Engineer: The target is U6 snRNA-associated Sm-like protein LSm6, a subunit of RNA-binding LSm rings. The site lies mostly on its beta strands.

Target sequence: MSLRKQTPSDFLKQIIGRPVVVKLNSGVDYRGVLACLDGYMNIALEQTEEYVNGQLKNKYGDAFIRGNNVLYISTQKRRM

Starting nanobody, numbered sequentially rather than by an antibody scheme: QVQLVESGGGLVQAGGSLRLSCAASESTSSIETMGWFRQAPGPEREFVATIIWSDGSTYYRNSVKGRFTISRDNAKNTVYLQMNNMKPEDTAVYYCAAARRGRGSPYAPFIYWGQGTQVTVSS

The predicted pose of the binder on its target:
């Protein structure tokens, strides 16, 4: 989509406050509520859980993730 | 090991300003970022702002952008939160927090917490 392509900033505004999955380049997932995200994928998460190979490994509270190792961020939706 | 001491909380009128300070009692060499969270009655604790210790980059909760400014003084191991144009919804206990740098990981959990300082905004 040309002109007005969604920038990372535009996407961030839509998903702040939502449950998300943060996938790292290492393959580790962090799930939590997105508190802050910038265009370089630096992230503040609340109520954070760490998953490795689909298995919950740790429950953290609040955390910061440096964006240089973030592969992607996606919203987390549960089925009804 | 790092102890955090907040100060500067109090009562302020809506539209007013208040400045919080948080001093680390020891070296911040292991700290990735220091910042502020807040807890109002009822809702869970929420992120407010943080500053990256190594390069000074700042991050804010959307609802405080343009009103709050986080800054630091490296010589004093201190962060500040300047809160302007305050609103009743900013009323909360404000906690200073620090995230320890992860070894080989981009993940930095906030594991050091102050005792909190009350901020009350009267309407």
């Amino acid at each position: 989509m040309s002109l007005r392509k969604q920038t990372p900033s535009d996407f961030l505004k839509q998903i702040i406050g939502r449950p998300v999955v943060v996938k790292l380049n290492s393959g580790v997932d962090y799930r939590g509520v997105l508190a802050c995200l910038d265009g370089y994928m630096n992230i503040a998460l609340e109520q954070t859980e760490e998953y490795v190979n689909g298995q919950l490994k740790n429950k953290y509270g609040d955390a910061f993730i440096r964006g240089n190792n973030v592969l992607y961020i996606s919203t987390q939706k549960r089925r009804m | 090991q790092v102890q955090l001491v907040e100060s500067g909380g109090g009562l302020v009128q809506a539209g007013g300003s208040l400045r919080l300070s948080c001093a680390a009692s020891e070296s911040t060499s292991s700290i990735e970022t220091m910042g502020w969270f807040r807890q109002a009655p009822g809702p869970e604790r929420e992120f407010v702002a943080t500053i990256i210790w190594s390069d000074g980059s700042t991050y804010y909760r959307n609802s405080v952008k343009g009103r709050f400014t986080i800054s630091r003084d490296n010589a004093k191991n201190t962060v500040y939160l300047q809160m302007n144009n305050m609103k009743p919804e900013d009323t909360a206990v404000y906690y200073c927090a620090a995230a320890r740098r992860g070894r080989g990981s981009p993940y930095a959990p906030f594991i050091y917490w102050g005792q909190g300082t009350q901020v009350t905004v009267s309407s």

Analyst: Every structure and outcome here comes from computational prediction, not measurement.

Engineer: Do Pro106 to Ala and Tyr107 to Leu, together in the binder's CDR3, strengthen binding?

Analyst: Yes, predicted binding strengthens greatly. The starting design has no reliable placement on the target, whereas Ala106 now touches target Asn69, and Leu107 nestles among target Tyr30, Tyr60, Ala63 and Ile65. That largely hydrophobic patch plausibly suits leucine, though this variant cannot separate the two substitutions. It becomes the baseline, the design that further variants build on.

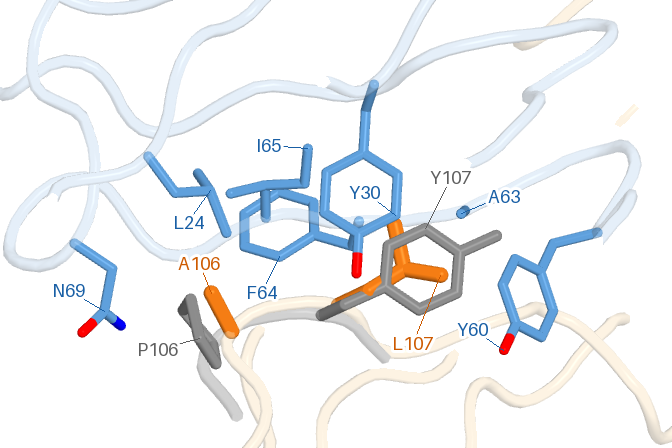
Pro106 to Ala and Tyr107 to Leu, with old side chains gray, new ones orange, and target residues including Tyr30, Tyr60, Ile65 and Asn69 blue. Only one of the repeated predictions is pictured each time, with dashes for its possible hydrogen bonds; the text goes by what most predictions agree on, which may be fewer bonds.

Engineer: Does the Pro109 to Asn variant, also in CDR3, lose affinity?

Analyst: Yes, predicted affinity drops sharply. Pro109 rests against target Tyr60, and with asparagine the binder has no convincing pose. Proline probably supplies both a nonpolar surface and loop rigidity, and it stays.

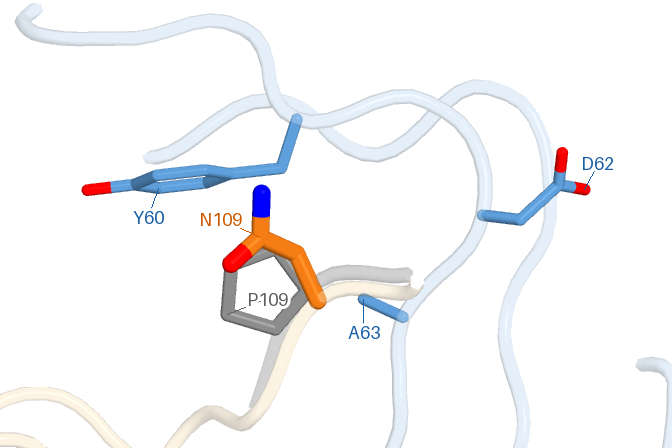
Pro109 to Asn, with target Tyr60, Asp62 and Ala63.

Engineer: How does Ala108 to Leu in CDR3 fare against the baseline?

Analyst: It fares better in the predictions and is carried forward. Both residues form a backbone hydrogen bond with target Phe64, but leucine also packs against that residue. This apparently outweighs losing binder Glu32's salt bridge to target Arg66 and binder Thr33's contact with Phe64.

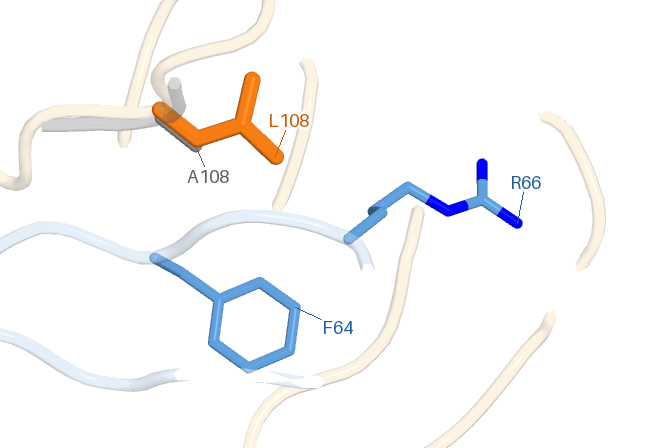
Ala108 to Leu, with target Phe64 and Arg66.

Engineer: Describe the change in predicted affinity from Gly102 to Leu in CDR3.

Analyst: Predicted affinity rises. Glycine makes no consistent contact, while leucine reaches target Tyr60, probably covering more of its aromatic ring. Leu102 joins the baseline.

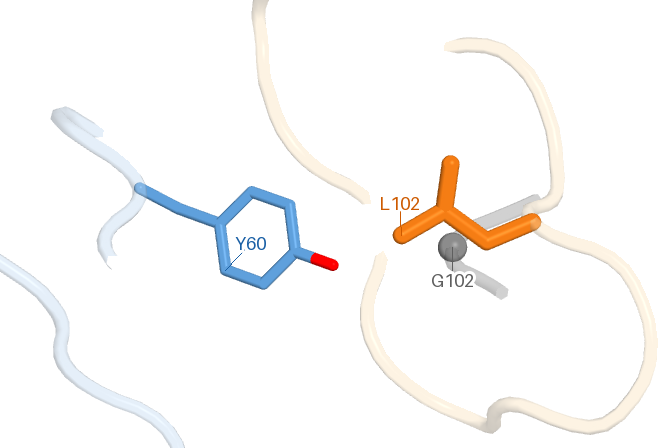
Gly102 to Leu, with target Tyr60.

Engineer: How should a variant with Tyr59 to Met in CDR2 and Phe110 to Lys in CDR3 rank?

Analyst: Far below the baseline in predicted binding. Tyr59 touches target Asn42 and Phe64, while Phe110 lies along target Asp62, Ala63 and Phe64, with a backbone hydrogen bond to Asp62. The variant finds no dependable pose. Burying lysine's charge could be costly, but neither substitution can be blamed alone.

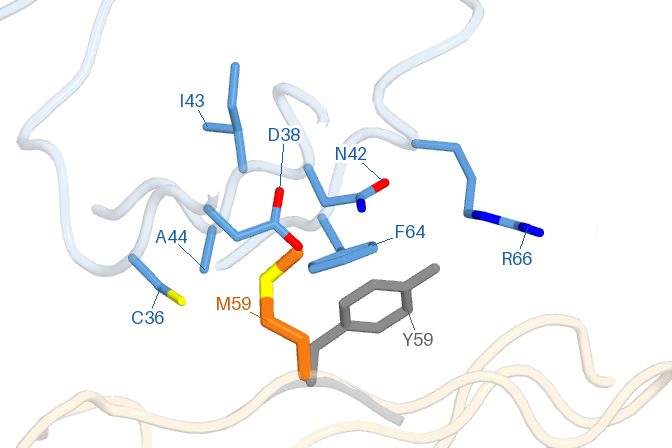
Tyr59 to Met, overlaid on the earlier design's pose, with target residues including Asn42 and Phe64.

Engineer: Tyr59 to Leu with Ala106 to His would impair recognition of the target. True?

Analyst: Not true; predicted recognition stays about steady, and neither is kept. Leu59 retains target Phe64 and trades Asn42 for Cys36, Leu37, Asp38, Ile43 and Ala44. His106 touches target Asn69, as alanine does.

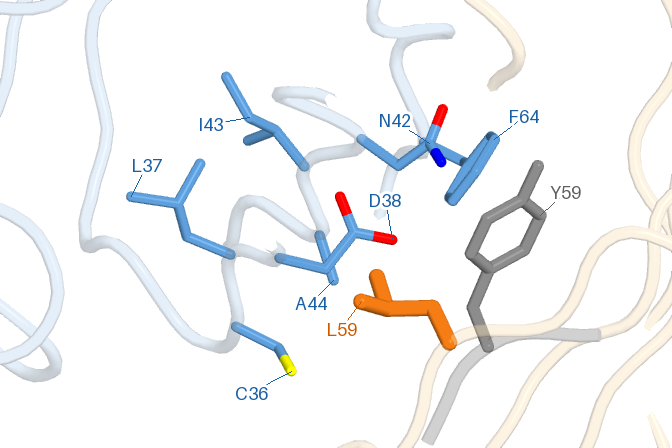
Tyr59 to Leu, with target residues including Cys36, Asn42, Ala44 and Phe64.

Engineer: Does Tyr59 to Leu alone strengthen binding?

Analyst: No, modelled binding stays about the same, so Tyr59 remains. Leucine again keeps target Phe64 and exchanges Asn42 for Cys36, Leu37, Asp38 and Ile43, while binder Thr33 regains Phe64. Touching more residues need not mean a better fit.

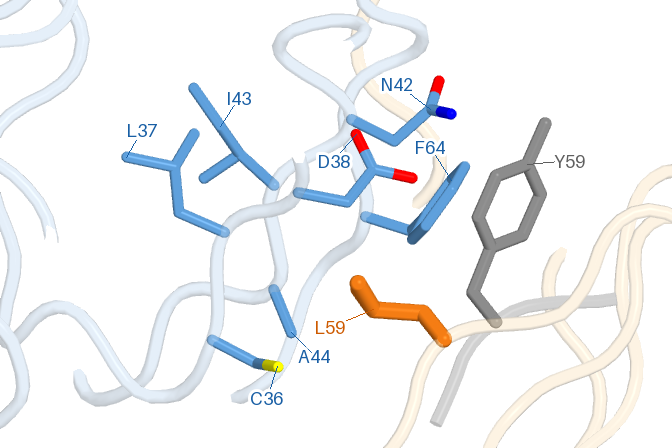
Tyr59 to Leu, with target residues including Leu37, Asp38, Ile43 and Phe64.

Engineer: Does the Leu108 to Phe variant lose affinity?

Analyst: Yes, much of the predicted affinity is lost. Phenylalanine keeps the backbone bond and packing with target Phe64 and adds target Arg66. Binder Glu32 recovers its salt bridge, but binder Trp113 loses target Asp62. The larger ring may shift the binder, although these contacts hardly explain so large a fall.

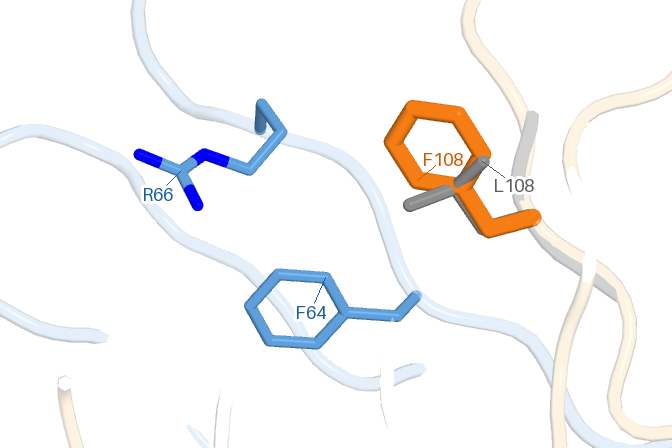
Leu108 to Phe, with target Phe64 and Arg66.

Engineer: How does Leu108 to Pro fare against the baseline?

Analyst: It is predicted to fare far worse, with no reliable pose. Proline lacks a backbone amide hydrogen and restricts the chain's shape, so it probably disrupts the backbone pairing that Leu108 makes with target Phe64.

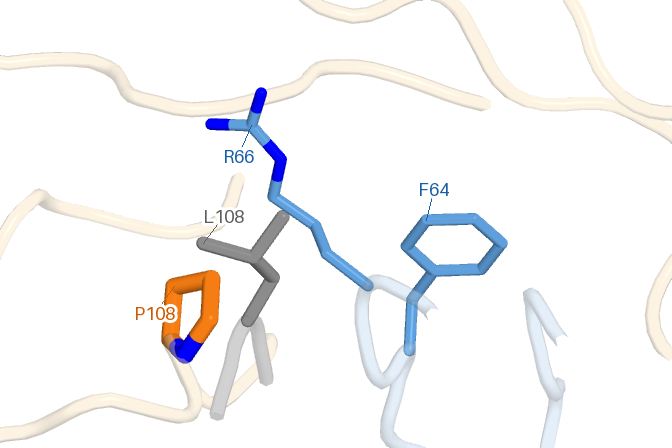
Leu108 to Pro, with target Phe64 and Arg66.

Engineer: What happens to predicted affinity with Phe110 to Trp?

Analyst: It holds about steady, and Phe110 stays. Tryptophan preserves the backbone bond to target Asp62 and the packing along Asp62, Ala63 and Phe64, though binder Trp113 loses its contact with Asp62. There seems to be room for a larger ring, but no benefit.

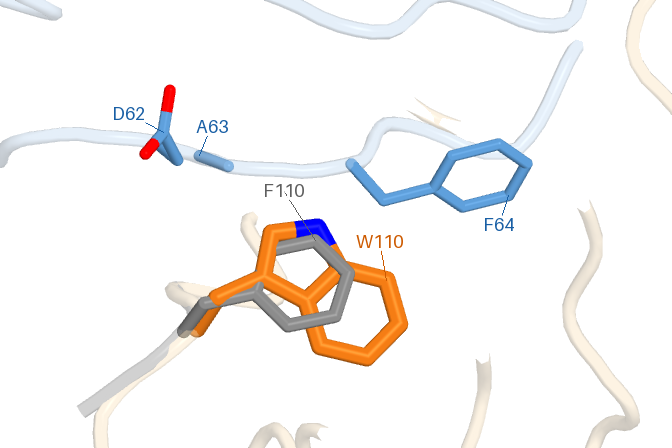
Phe110 to Trp, with target Asp62, Ala63 and Phe64.

Engineer: Where does Phe110 to Val rank?

Analyst: Far below the baseline in computed binding. The binder no longer settles convincingly on the target. Valine is hydrophobic too, but its short, branched side chain probably cannot lie along target Asp62, Ala63 and Phe64 as a ring does.

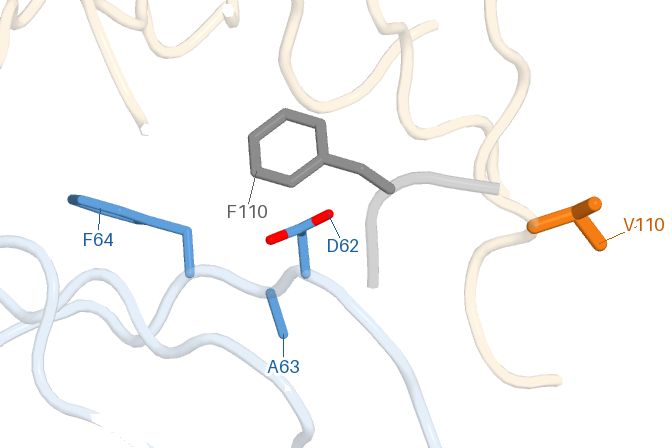
Phe110 to Val, overlaid on the earlier design's pose, with target Asp62, Ala63 and Phe64.

Engineer: Leu108 to Ser would impair recognition. True?

Analyst: True, predicted recognition is impaired. Serine keeps the backbone bond to target Phe64 but gives up the packing, and binder Trp113 loses target Asp62. Binder Glu32, Thr33 and Tyr59 gain contacts with target Arg66, Phe64 and Asp38 respectively, apparently without making up the difference.

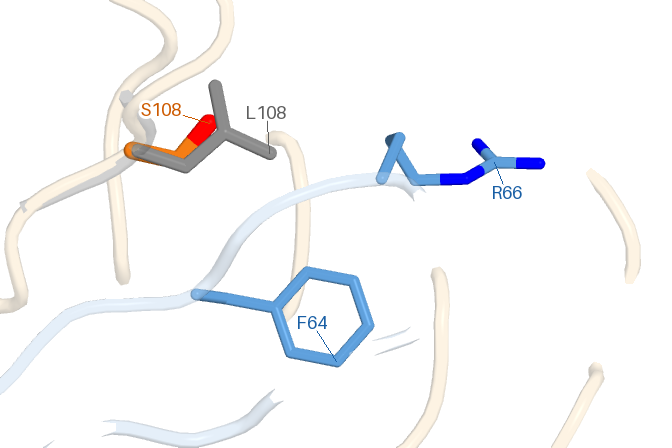
Leu108 to Ser, with target Phe64 and Arg66.

Engineer: Does Leu107 to Tyr, restoring the starting residue, strengthen binding?

Analyst: No, predicted binding gets much weaker. Both residues touch target Tyr30, Thr48, Tyr60, Ala63 and Ile65, and tyrosine even adds a hydrogen bond to Thr48. However, binder Ser105 loses its hydrogen bond to target Tyr30, and binder Trp113 loses target Asp62. Tyrosine may be too bulky here, which suggests that Leu107 contributes to the first variant's gain.

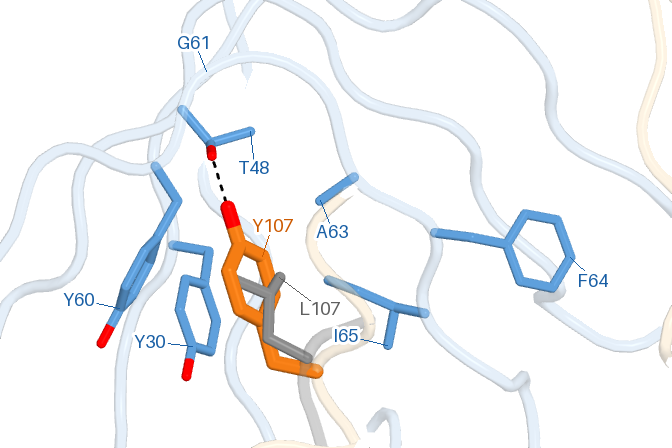
Leu107 to Tyr, with target residues including Tyr30, Thr48, Tyr60 and Ile65.

Engineer: Does the Ala106 to Ile variant lose affinity?

Analyst: Yes, it is expected to lose affinity. Isoleucine keeps target Asn69 and adds target Leu24, so the contacts do not explain the loss. Since histidine is tolerated alongside Leu59, branching near the backbone is a likelier cause than size alone.

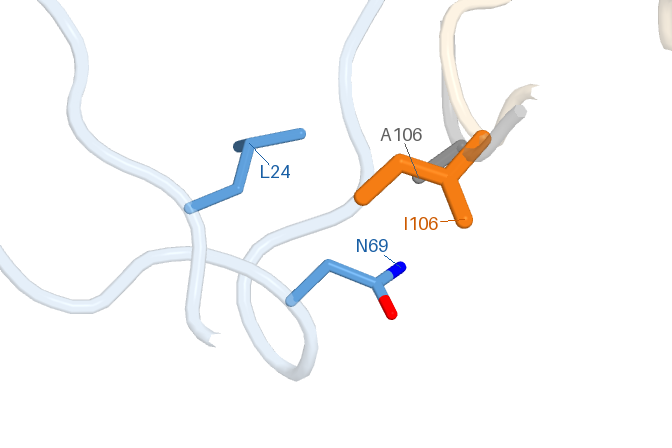
Ala106 to Ile, with target Leu24 and Asn69.

Engineer: How does Leu108 to Ala fare against the baseline?

Analyst: It fares worse in the predictions. The backbone bond to target Phe64 survives but leucine's packing goes, while binder Thr33 picks up Phe64 and binder Tyr59 picks up target Asp38. As with serine, this suggests that the side chain adds something beyond backbone pairing.

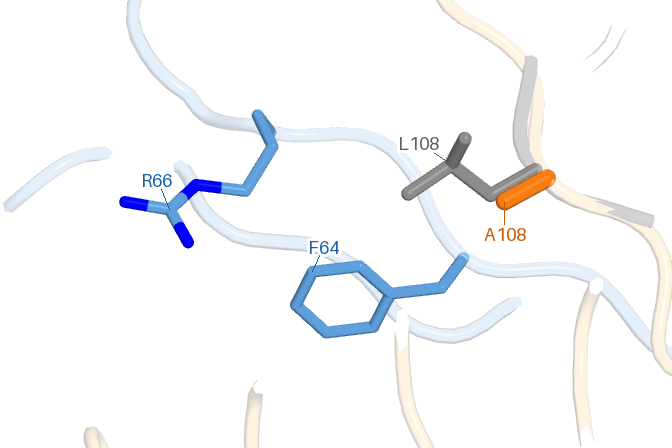
Leu108 to Ala, with target Phe64 and Arg66.

Engineer: Describe the change in predicted affinity from Tyr59 to Asn with Phe110 to Val.

Analyst: Predicted affinity falls steeply. Two aromatic residues that touch target Phe64 are replaced, and no trustworthy pose remains. Val110 alone has a similar effect, so the part played by Asn59 is unknown.

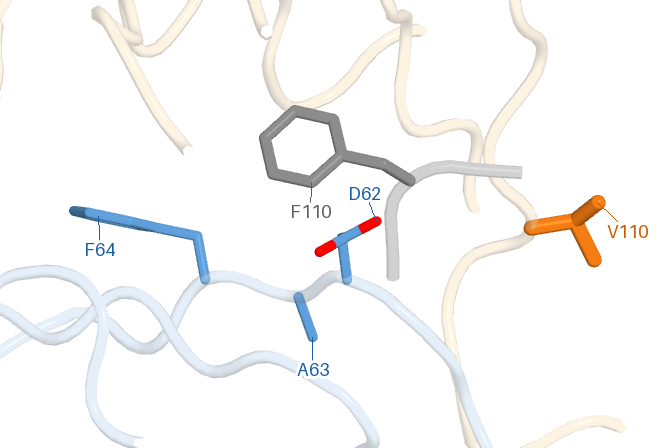
Phe110 to Val, overlaid on the earlier design's pose, with target Asp62, Ala63 and Phe64.

Engineer: Which design is best overall?

Analyst: The one carrying Gly102 to Leu, Pro106 to Ala, Tyr107 to Leu and Ala108 to Leu. Its predicted binding is far better than the starting design's, and its interface is modelled with confidence.

Final sequence: QVQLVESGGGLVQAGGSLRLSCAASESTSSIETMGWFRQAPGPEREFVATIIWSDGSTYYRNSVKGRFTISRDNAKNTVYLQMNNMKPEDTAVYYCAAARRLRGSALLPFIYWGQGTQVTVSS

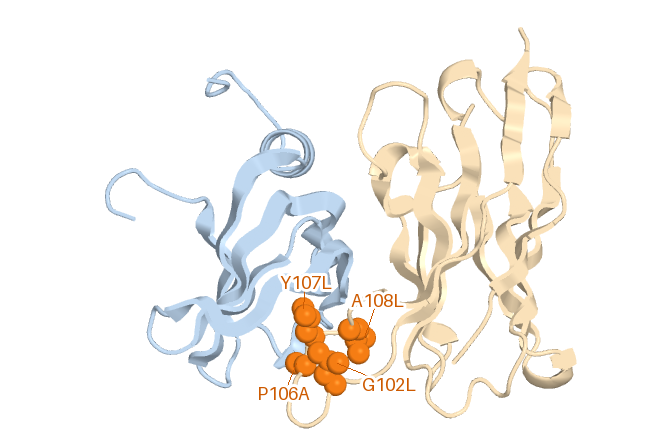
The whole final complex, with the target pale blue, the binder pale orange and side chains that differ from the start as orange spheres.

Engineer: What does this target want from a binder?

Analyst: The predictions favor a CDR3 whose backbone pairs with the target's strand, through binder position 108 to target Phe64 and position 110 to target Asp62. They favor leucine at 107 for the hydrophobic patch, leucine at 108 against Phe64, Leu102 and Pro109 against target Tyr60, and phenylalanine or tryptophan at 110. Alanine suffices at 106, and 59 accepts tyrosine or leucine. Salt bridges from binder Arg45 to target Asp62 and binder Asp55 to target Arg66 flank this core, though no variant tests them.

The predictions argue against isoleucine at 106, tyrosine at 107, asparagine at 109 and valine at 110, and against small residues, proline or phenylalanine at 108. Nonpolar side chains that fit appear to matter more than extra contacts.